Engineer: The target is a DUF2007 domain-containing protein from Hyphomicrobiales, possibly just one domain of it, and the binder is an antibody Fv.

Target: MANFETILEHQDPSVLRVIVVALRAHGFHPEDEGLAGVLGTPGLIPPKGRGIVVPSVEAADARLLANALLEEMMRQD

Starting Fv: VH: EVQLLESGGGLVQPGGSLRLSCAASGFTFDDYVMSWVRQAPGKGLEWVSAITGSGGRIYYADSVKGRFTISRDNSKNTLYLQMNSLRAEDTAVYYCAKSELLIGPFDFWGQGTLVTVSS VL: DIQMTQSPSSLSASVGDRVTITCRASQSVYNFLNWYQQKPGKAPKLLIYAANKLQSGVPSRFSGSGSGTDFTLTISSLQPEDFATYYCQQTFYAPYTFGQGTKVEIK

Structure prediction before any mutation:
Amino acid sequence: MANFETILEHQDPSVLRVIVVALRAHGFHPEDEGLAGVLGTPGLIPPKGRGIVVPSVEAADARLLANALLEEMMRQD
Amino acid sequence: EVQLLESGGGLVQPGGSLRLSCAASGFTFDDYVMSWVRQAPGKGLEWVSAITGSGGRIYYADSVKGRFTISRDNSKNTLYLQMNSLRAEDTAVYYCAKSELLIGPFDFWGQGTLVTVSS
Amino acid sequence: DIQMTQSPSSLSASVGDRVTITCRASQSVYNFLNWYQQKPGKAPKLLIYAANKLQSGVPSRFSGSGSGTDFTLTISSLQPEDFATYYCQQTFYAPYTFGQGTKVEIK
């Protein structure tokens, strides 16, 4: 079964947006968290700014990238 | 001590093929993203390809897509680059480099192996 | 692809000078910008990662600054061993592009 997994949760939607951009730039298929929570229900739009989901087949690598991005973004310049 | 040693370079005619190897030691090879970076004589650095630790994700520069194939054998701690349909503009020193993450820096580089594509 | 443009392409400076090299990205790469040093006949060596973080073992006279599209590598007091070519690299987008390089010559 093609399932989605949550790979990252964060409160700040601007942080999640940057991570989504980076994941897409690396060929992953991330979406806002609620999409996977509604599993196979077309047309339901999840709330933004809560989490990132990806297809389960890409979750391991996507989680590594997402966590690395979050760690780097939480460091100050 | 981290070591990366490239081999397999040499002289090859246009249209030919060559396989490069990069032997790794001193770190847990399958935890790292590996890249090939090349440098034409007297020119700057050009990223060529990357492969994730598991081999699950592979990326190529447009200039080599369809001609080059990156792979790794984690049981042998070895990275490969199969280069087909070689052109004169592929002439370069080829470096292998490691990073902890796709978006991370290349924190260690091999010394390179020279590929010359000439009639 | 993200284009990375370095300035200047080359420079000459005296020992003790403050040297500044700039790197401009064609669109935001946030702070995912690295600097490398390459001496003649040698492999590149990482100096700075994440725009401003000093790699272990790199002398403190090297520093990086900037975010988004505009980045700077600074050598606060140039030493004879700093004769090299310097490259910036972005890693936010694949392909991971390098600047064209800045050659630093010591008088």

Where is the site?

Analyst: It spans helical stretches around V18 to H26 and E58 to E72, plus loop residues G27, F28, R75 and D77. H: and L: mark the binder's heavy and light chains, each numbered sequentially; target residues have no prefix. All structures and binding outcomes here are computed, not measured.

Engineer: What does L:Y30L do?

Analyst: It is computed to be unfavorable. The CDR-L1 tyrosine rests against V18, and with leucine no reliable binding pose emerges. Leucine is still hydrophobic, so the ring's reach or shape may matter.

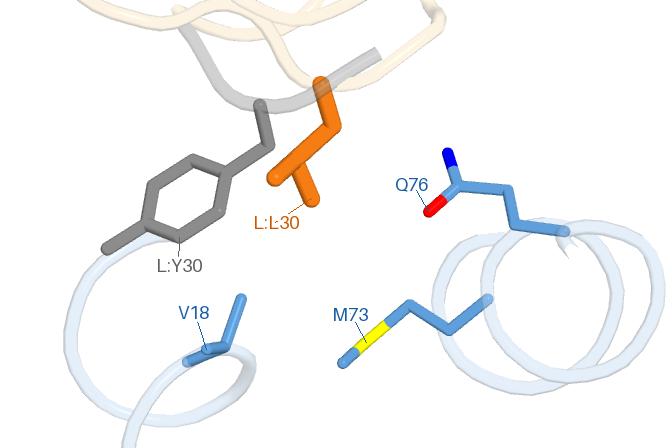
L:Y30L near V18, with the old side chain gray, the new one orange and target residues blue. Here and below, any dashes link polar atoms that lie close in one sampled model; the text goes by what most predictions agree on, which may be fewer bonds.

Engineer: And L:Y96R, in CDR-L3?

Analyst: A predicted loss. Tyrosine both packs against H26 and hydrogen-bonds to it, while the arginine variant cannot be placed with confidence. A flexible, charged chain probably substitutes poorly for a ring beside that histidine.

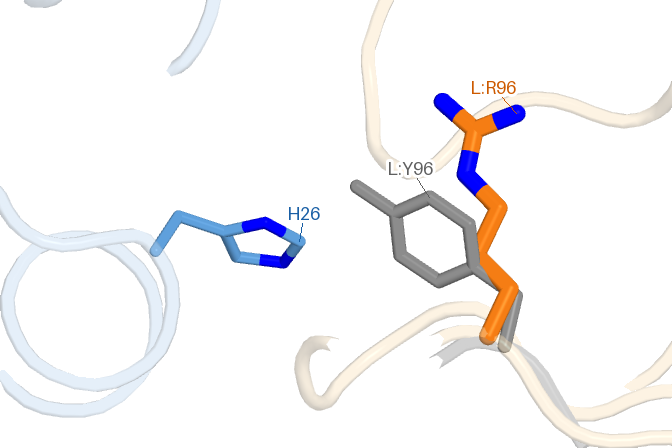
L:Y96R beside H26.

Engineer: How does H:Y59S fare?

Analyst: It is a poorer predicted binder. This CDR-H2 tyrosine lies against H26 and hydrogen-bonds to its backbone. Serine keeps a hydroxyl but is presumably too short for either job, and the pose becomes uncertain.

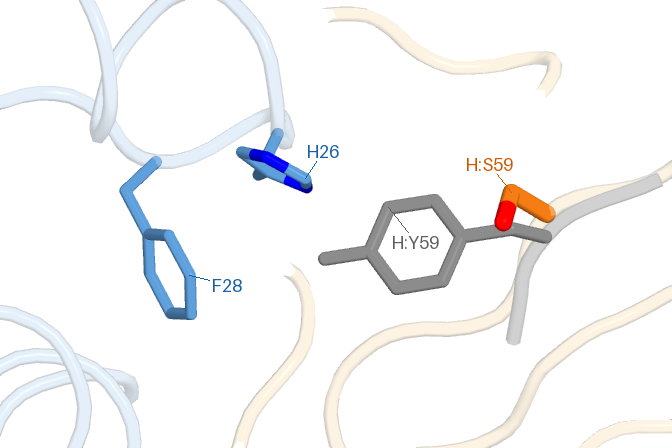
H:Y59S with H26 and F28.

Engineer: What about H:I103G?

Analyst: That is a predicted loss, with no dependable pose. The CDR-H3 isoleucine covers L65 and L69. Glycine likely leaves those leucines exposed and may also loosen the loop.

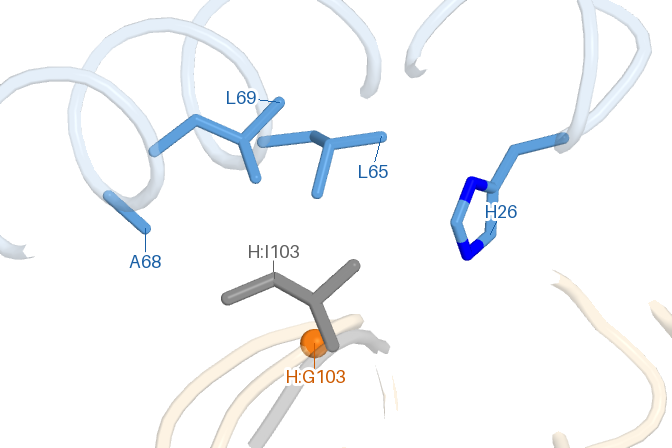
H:I103G with L65, A68 and L69.

Engineer: What happens with L:K53R?

Analyst: It is computed to be favorable and becomes the incumbent, the best design so far. Both side chains pack against R75 from CDR-L2 despite the shared positive charge, but arginine adds a salt bridge to D77. Its longer reach plausibly explains the gain.

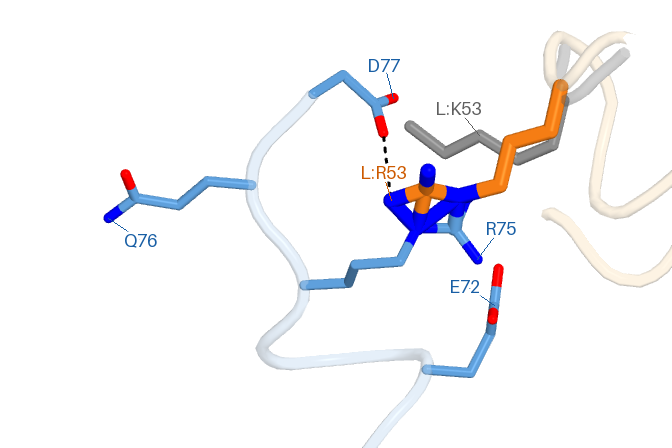
L:K53R with E72, R75 and D77.

Engineer: On that background, H:S54M?

Analyst: The variant is a poorer predicted binder. The CDR-H2 serine only grazes D61, yet methionine leaves the pose unresolved. A larger, nonpolar group may fit badly beside the carboxylate, though so faint a contact explains little.

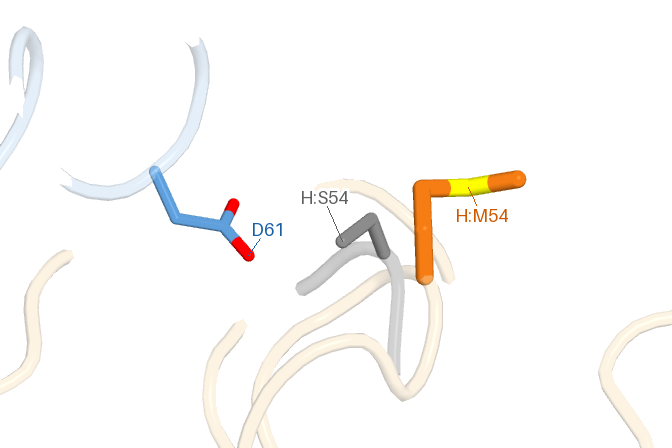
H:S54M near D61.

Engineer: What does reversing the charge with L:R53E do?

Analyst: It gives a predicted loss and no trustworthy pose. Glutamate might seem suited to R75, but it cannot keep arginine's salt bridge to D77. I infer that the nearby acid matters more than the nearby base.

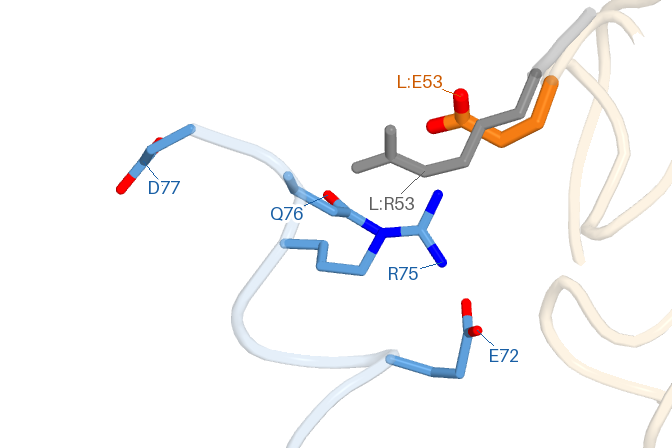
L:R53E with E72, R75 and D77.

Engineer: And H:R57H, in CDR-H2?

Analyst: It is computed to be about neutral, so the incumbent stays. Arginine's salt bridge to E58 and hydrogen bond to the G27 backbone disappear, but histidine still packs against F28 and D61, touches E58 and hydrogen-bonds to D61. H:T52 also gains a hydrogen bond to D61, and H:L102 reaches F28. These exchanges may roughly cancel.

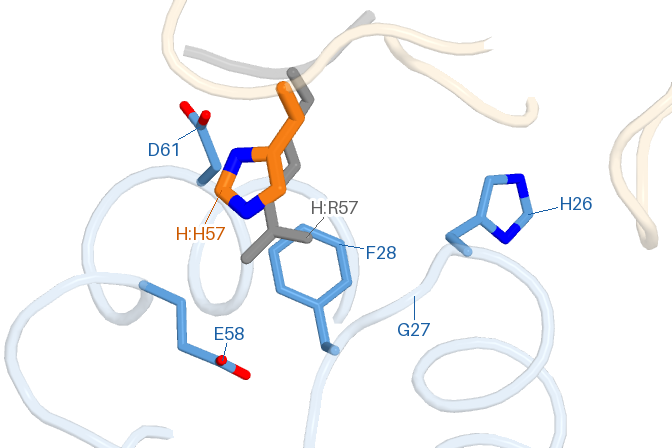
H:R57H with G27, F28, E58 and D61.

Engineer: What about H:S54D/H:Y59A together?

Analyst: Predicted binding is essentially unchanged, and the pair is not kept. The Fv adopts a different pose: aspartate leaves D61 for the like-charged E31, while alanine gives up tyrosine's hold on H26 and just brushes L35. This does not show that the tyrosine is dispensable in the original pose.

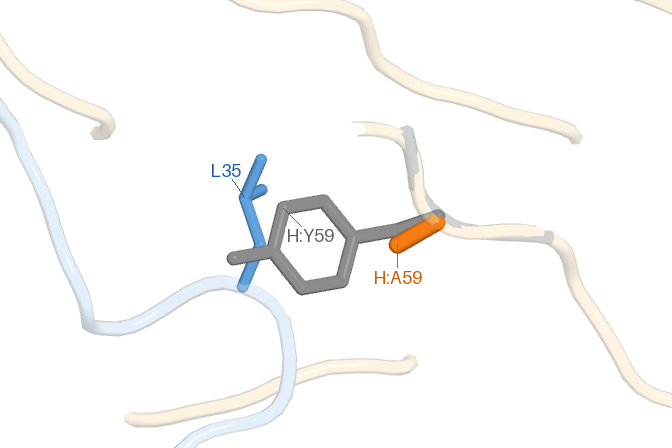
H:Y59A near L35, with the old binder laid onto the new pose.

Engineer: How does H:I103V/L:A94Q compare?

Analyst: It is a better predicted binder and the new incumbent. Valine keeps L65 and L69, trading A68 for H26. In CDR-L3, alanine hardly touches A25 and H26, whereas glutamine packs against H26 and its backbone hydrogen-bonds to that of A25.

Elsewhere, H:T52 engages D61 and H:L102 meets F28, while hydrogen bonds from L:N52 to D77 and L:Y96 to H26 are lost. Closer contact around H26 may help, but neither substitution can be credited alone.

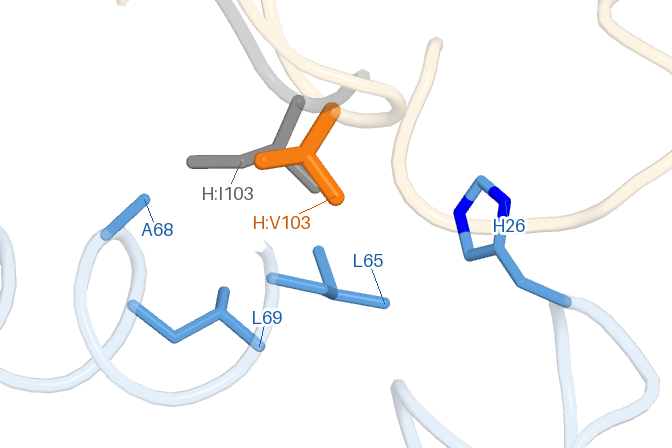
H:I103V with H26, L65, A68 and L69.

Engineer: What does H:G56F do?

Analyst: It is computed to be unfavorable. The CDR-H2 glycine scarcely meets D61, and phenylalanine packs against V57, so the added contact does not explain the result. Perhaps the loop needs glycine's backbone freedom.

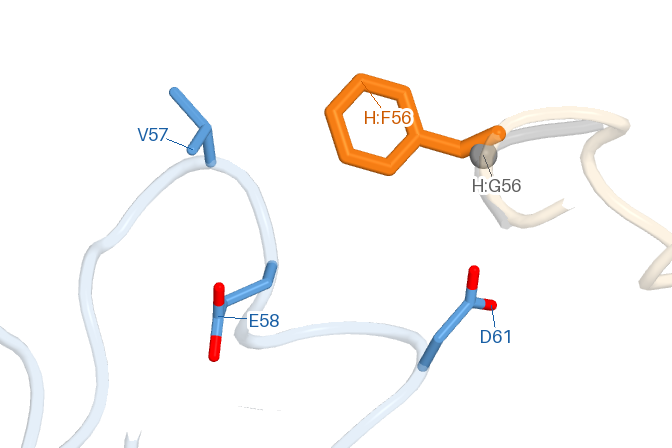
H:G56F with V57, E58 and D61.

Engineer: And H:L102R, in CDR-H3?

Analyst: A large predicted loss, with no credible pose. Leucine nestles among H26, F28 and L65. Arginine would probably force a charge into that mostly nonpolar pocket.

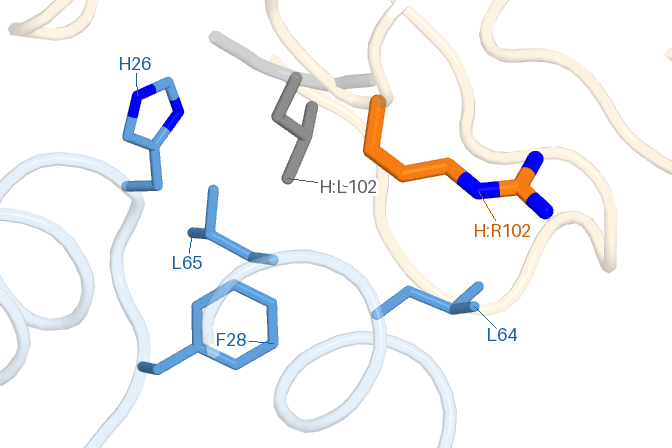
H:L102R with H26, F28 and L65, the variant laid onto the earlier design's pose.

Engineer: How about L:Y93R?

Analyst: It is a much poorer predicted binder, and its placement is uncertain. The CDR-L3 tyrosine lies on A25, whose methyl group offers a charge no partner. Even so, that one contact hardly accounts for the size of the drop.

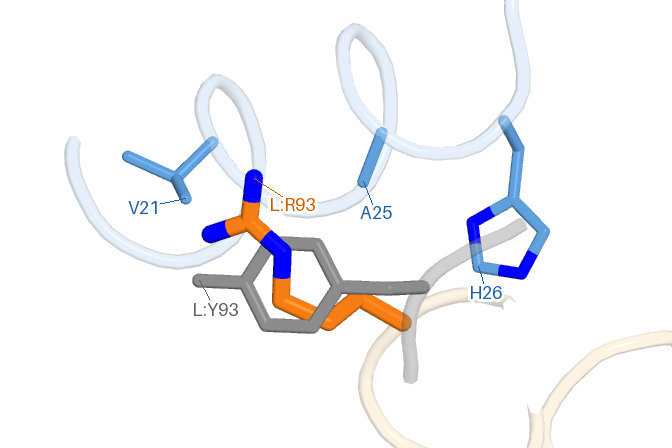
L:Y93R with V21, A25 and H26.

Engineer: What comes of H:R57L/L:Y30N?

Analyst: The pair is computed to be strongly unfavorable, leaving no convincing pose. Arginine packs against F28 and D61 and hydrogen-bonds to the G27 backbone, a bond leucine's side chain cannot make. Asparagine removes the ring from V18. Either or both could be responsible.

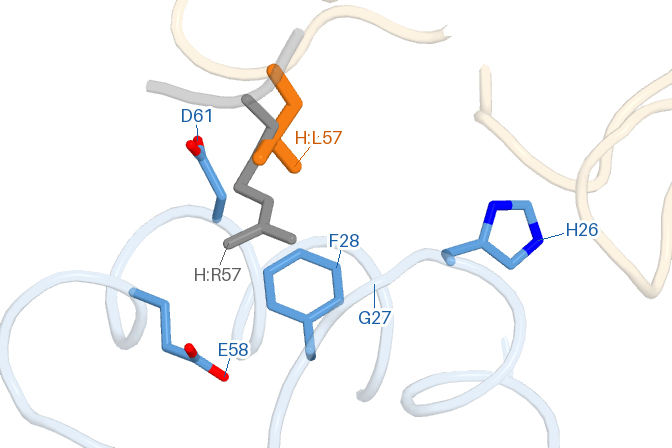
H:R57L with G27, F28, E58 and D61.

Engineer: And H:L101S, in CDR-H3?

Analyst: A large predicted gain, making this variant the incumbent. Leucine packs against A68, while serine only skims it, so these contacts do not explain the improvement. A small polar residue might let the loop settle better, but that is conjecture.

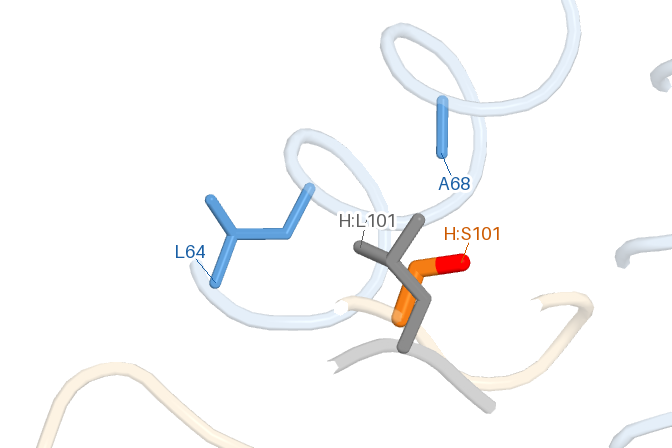
H:L101S with L64 and A68.

Engineer: What does H:L102I do?

Analyst: It is a far poorer predicted binder. Isoleucine still touches H26, F28 and L65, but the hydrogen bond from this position's backbone to H26 disappears. Branching close to the backbone may disturb the fit, suggesting that the pocket needs leucine's shape as well as its hydrophobicity.

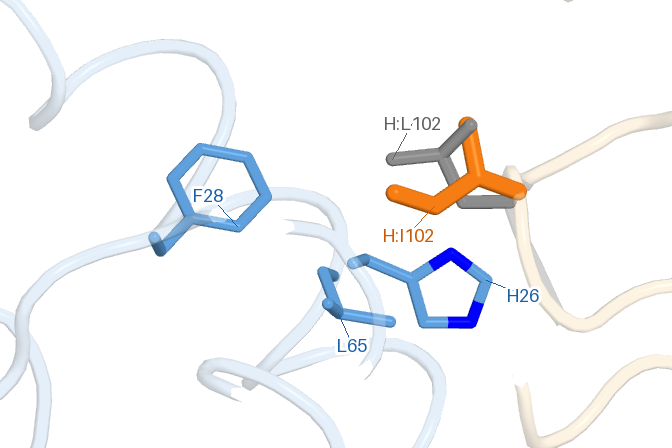
H:L102I with H26, F28 and L65.

Engineer: Which design is best overall?

Analyst: The one carrying H:L101S/H:I103V/L:K53R/L:A94Q. It is a much better predicted binder than the start, with a confidently modelled interface.

Final Fv: VH: EVQLLESGGGLVQPGGSLRLSCAASGFTFDDYVMSWVRQAPGKGLEWVSAITGSGGRIYYADSVKGRFTISRDNSKNTLYLQMNSLRAEDTAVYYCAKSESLVGPFDFWGQGTLVTVSS VL: DIQMTQSPSSLSASVGDRVTITCRASQSVYNFLNWYQQKPGKAPKLLIYAANRLQSGVPSRFSGSGSGTDFTLTISSLQPEDFATYYCQQTFYQPYTFGQGTKVEIK

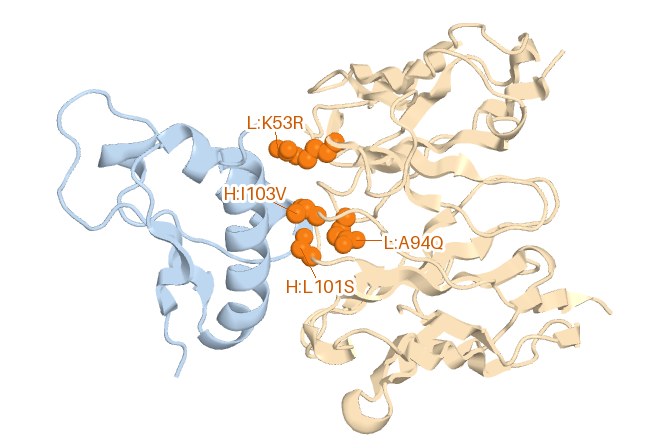
The final complex, with the target pale blue, the binder pale orange and side chains that differ from the start as orange spheres.

Engineer: So what does this target want from a binder?

Analyst: The predictions favor surrounding H26, with packing from H:Y59, H:L102 and L:Q94 and hydrogen bonds from the backbones of H:L102, L:T91 and L:F92. They favor leucine specifically at H:102, a hydrophobic side chain at H:103 over L65 and L69, and small serine at H:101. Aromatics at L:30, L:32, L:92 and L:93 cover the helical surfaces, and L:96 prefers tyrosine to arginine.

The acidic edges suit polar partners: H:T52 and H:S54 at D61, arginine or histidine at H:57, and arginine at L:53, which in the final model bridges to E72 and D77. The predictions argue against bulky nonpolar groups at H:54 or H:56, an acid at L:53, glycine at H:103, and arginine in place of the residues packing around A25 and H26.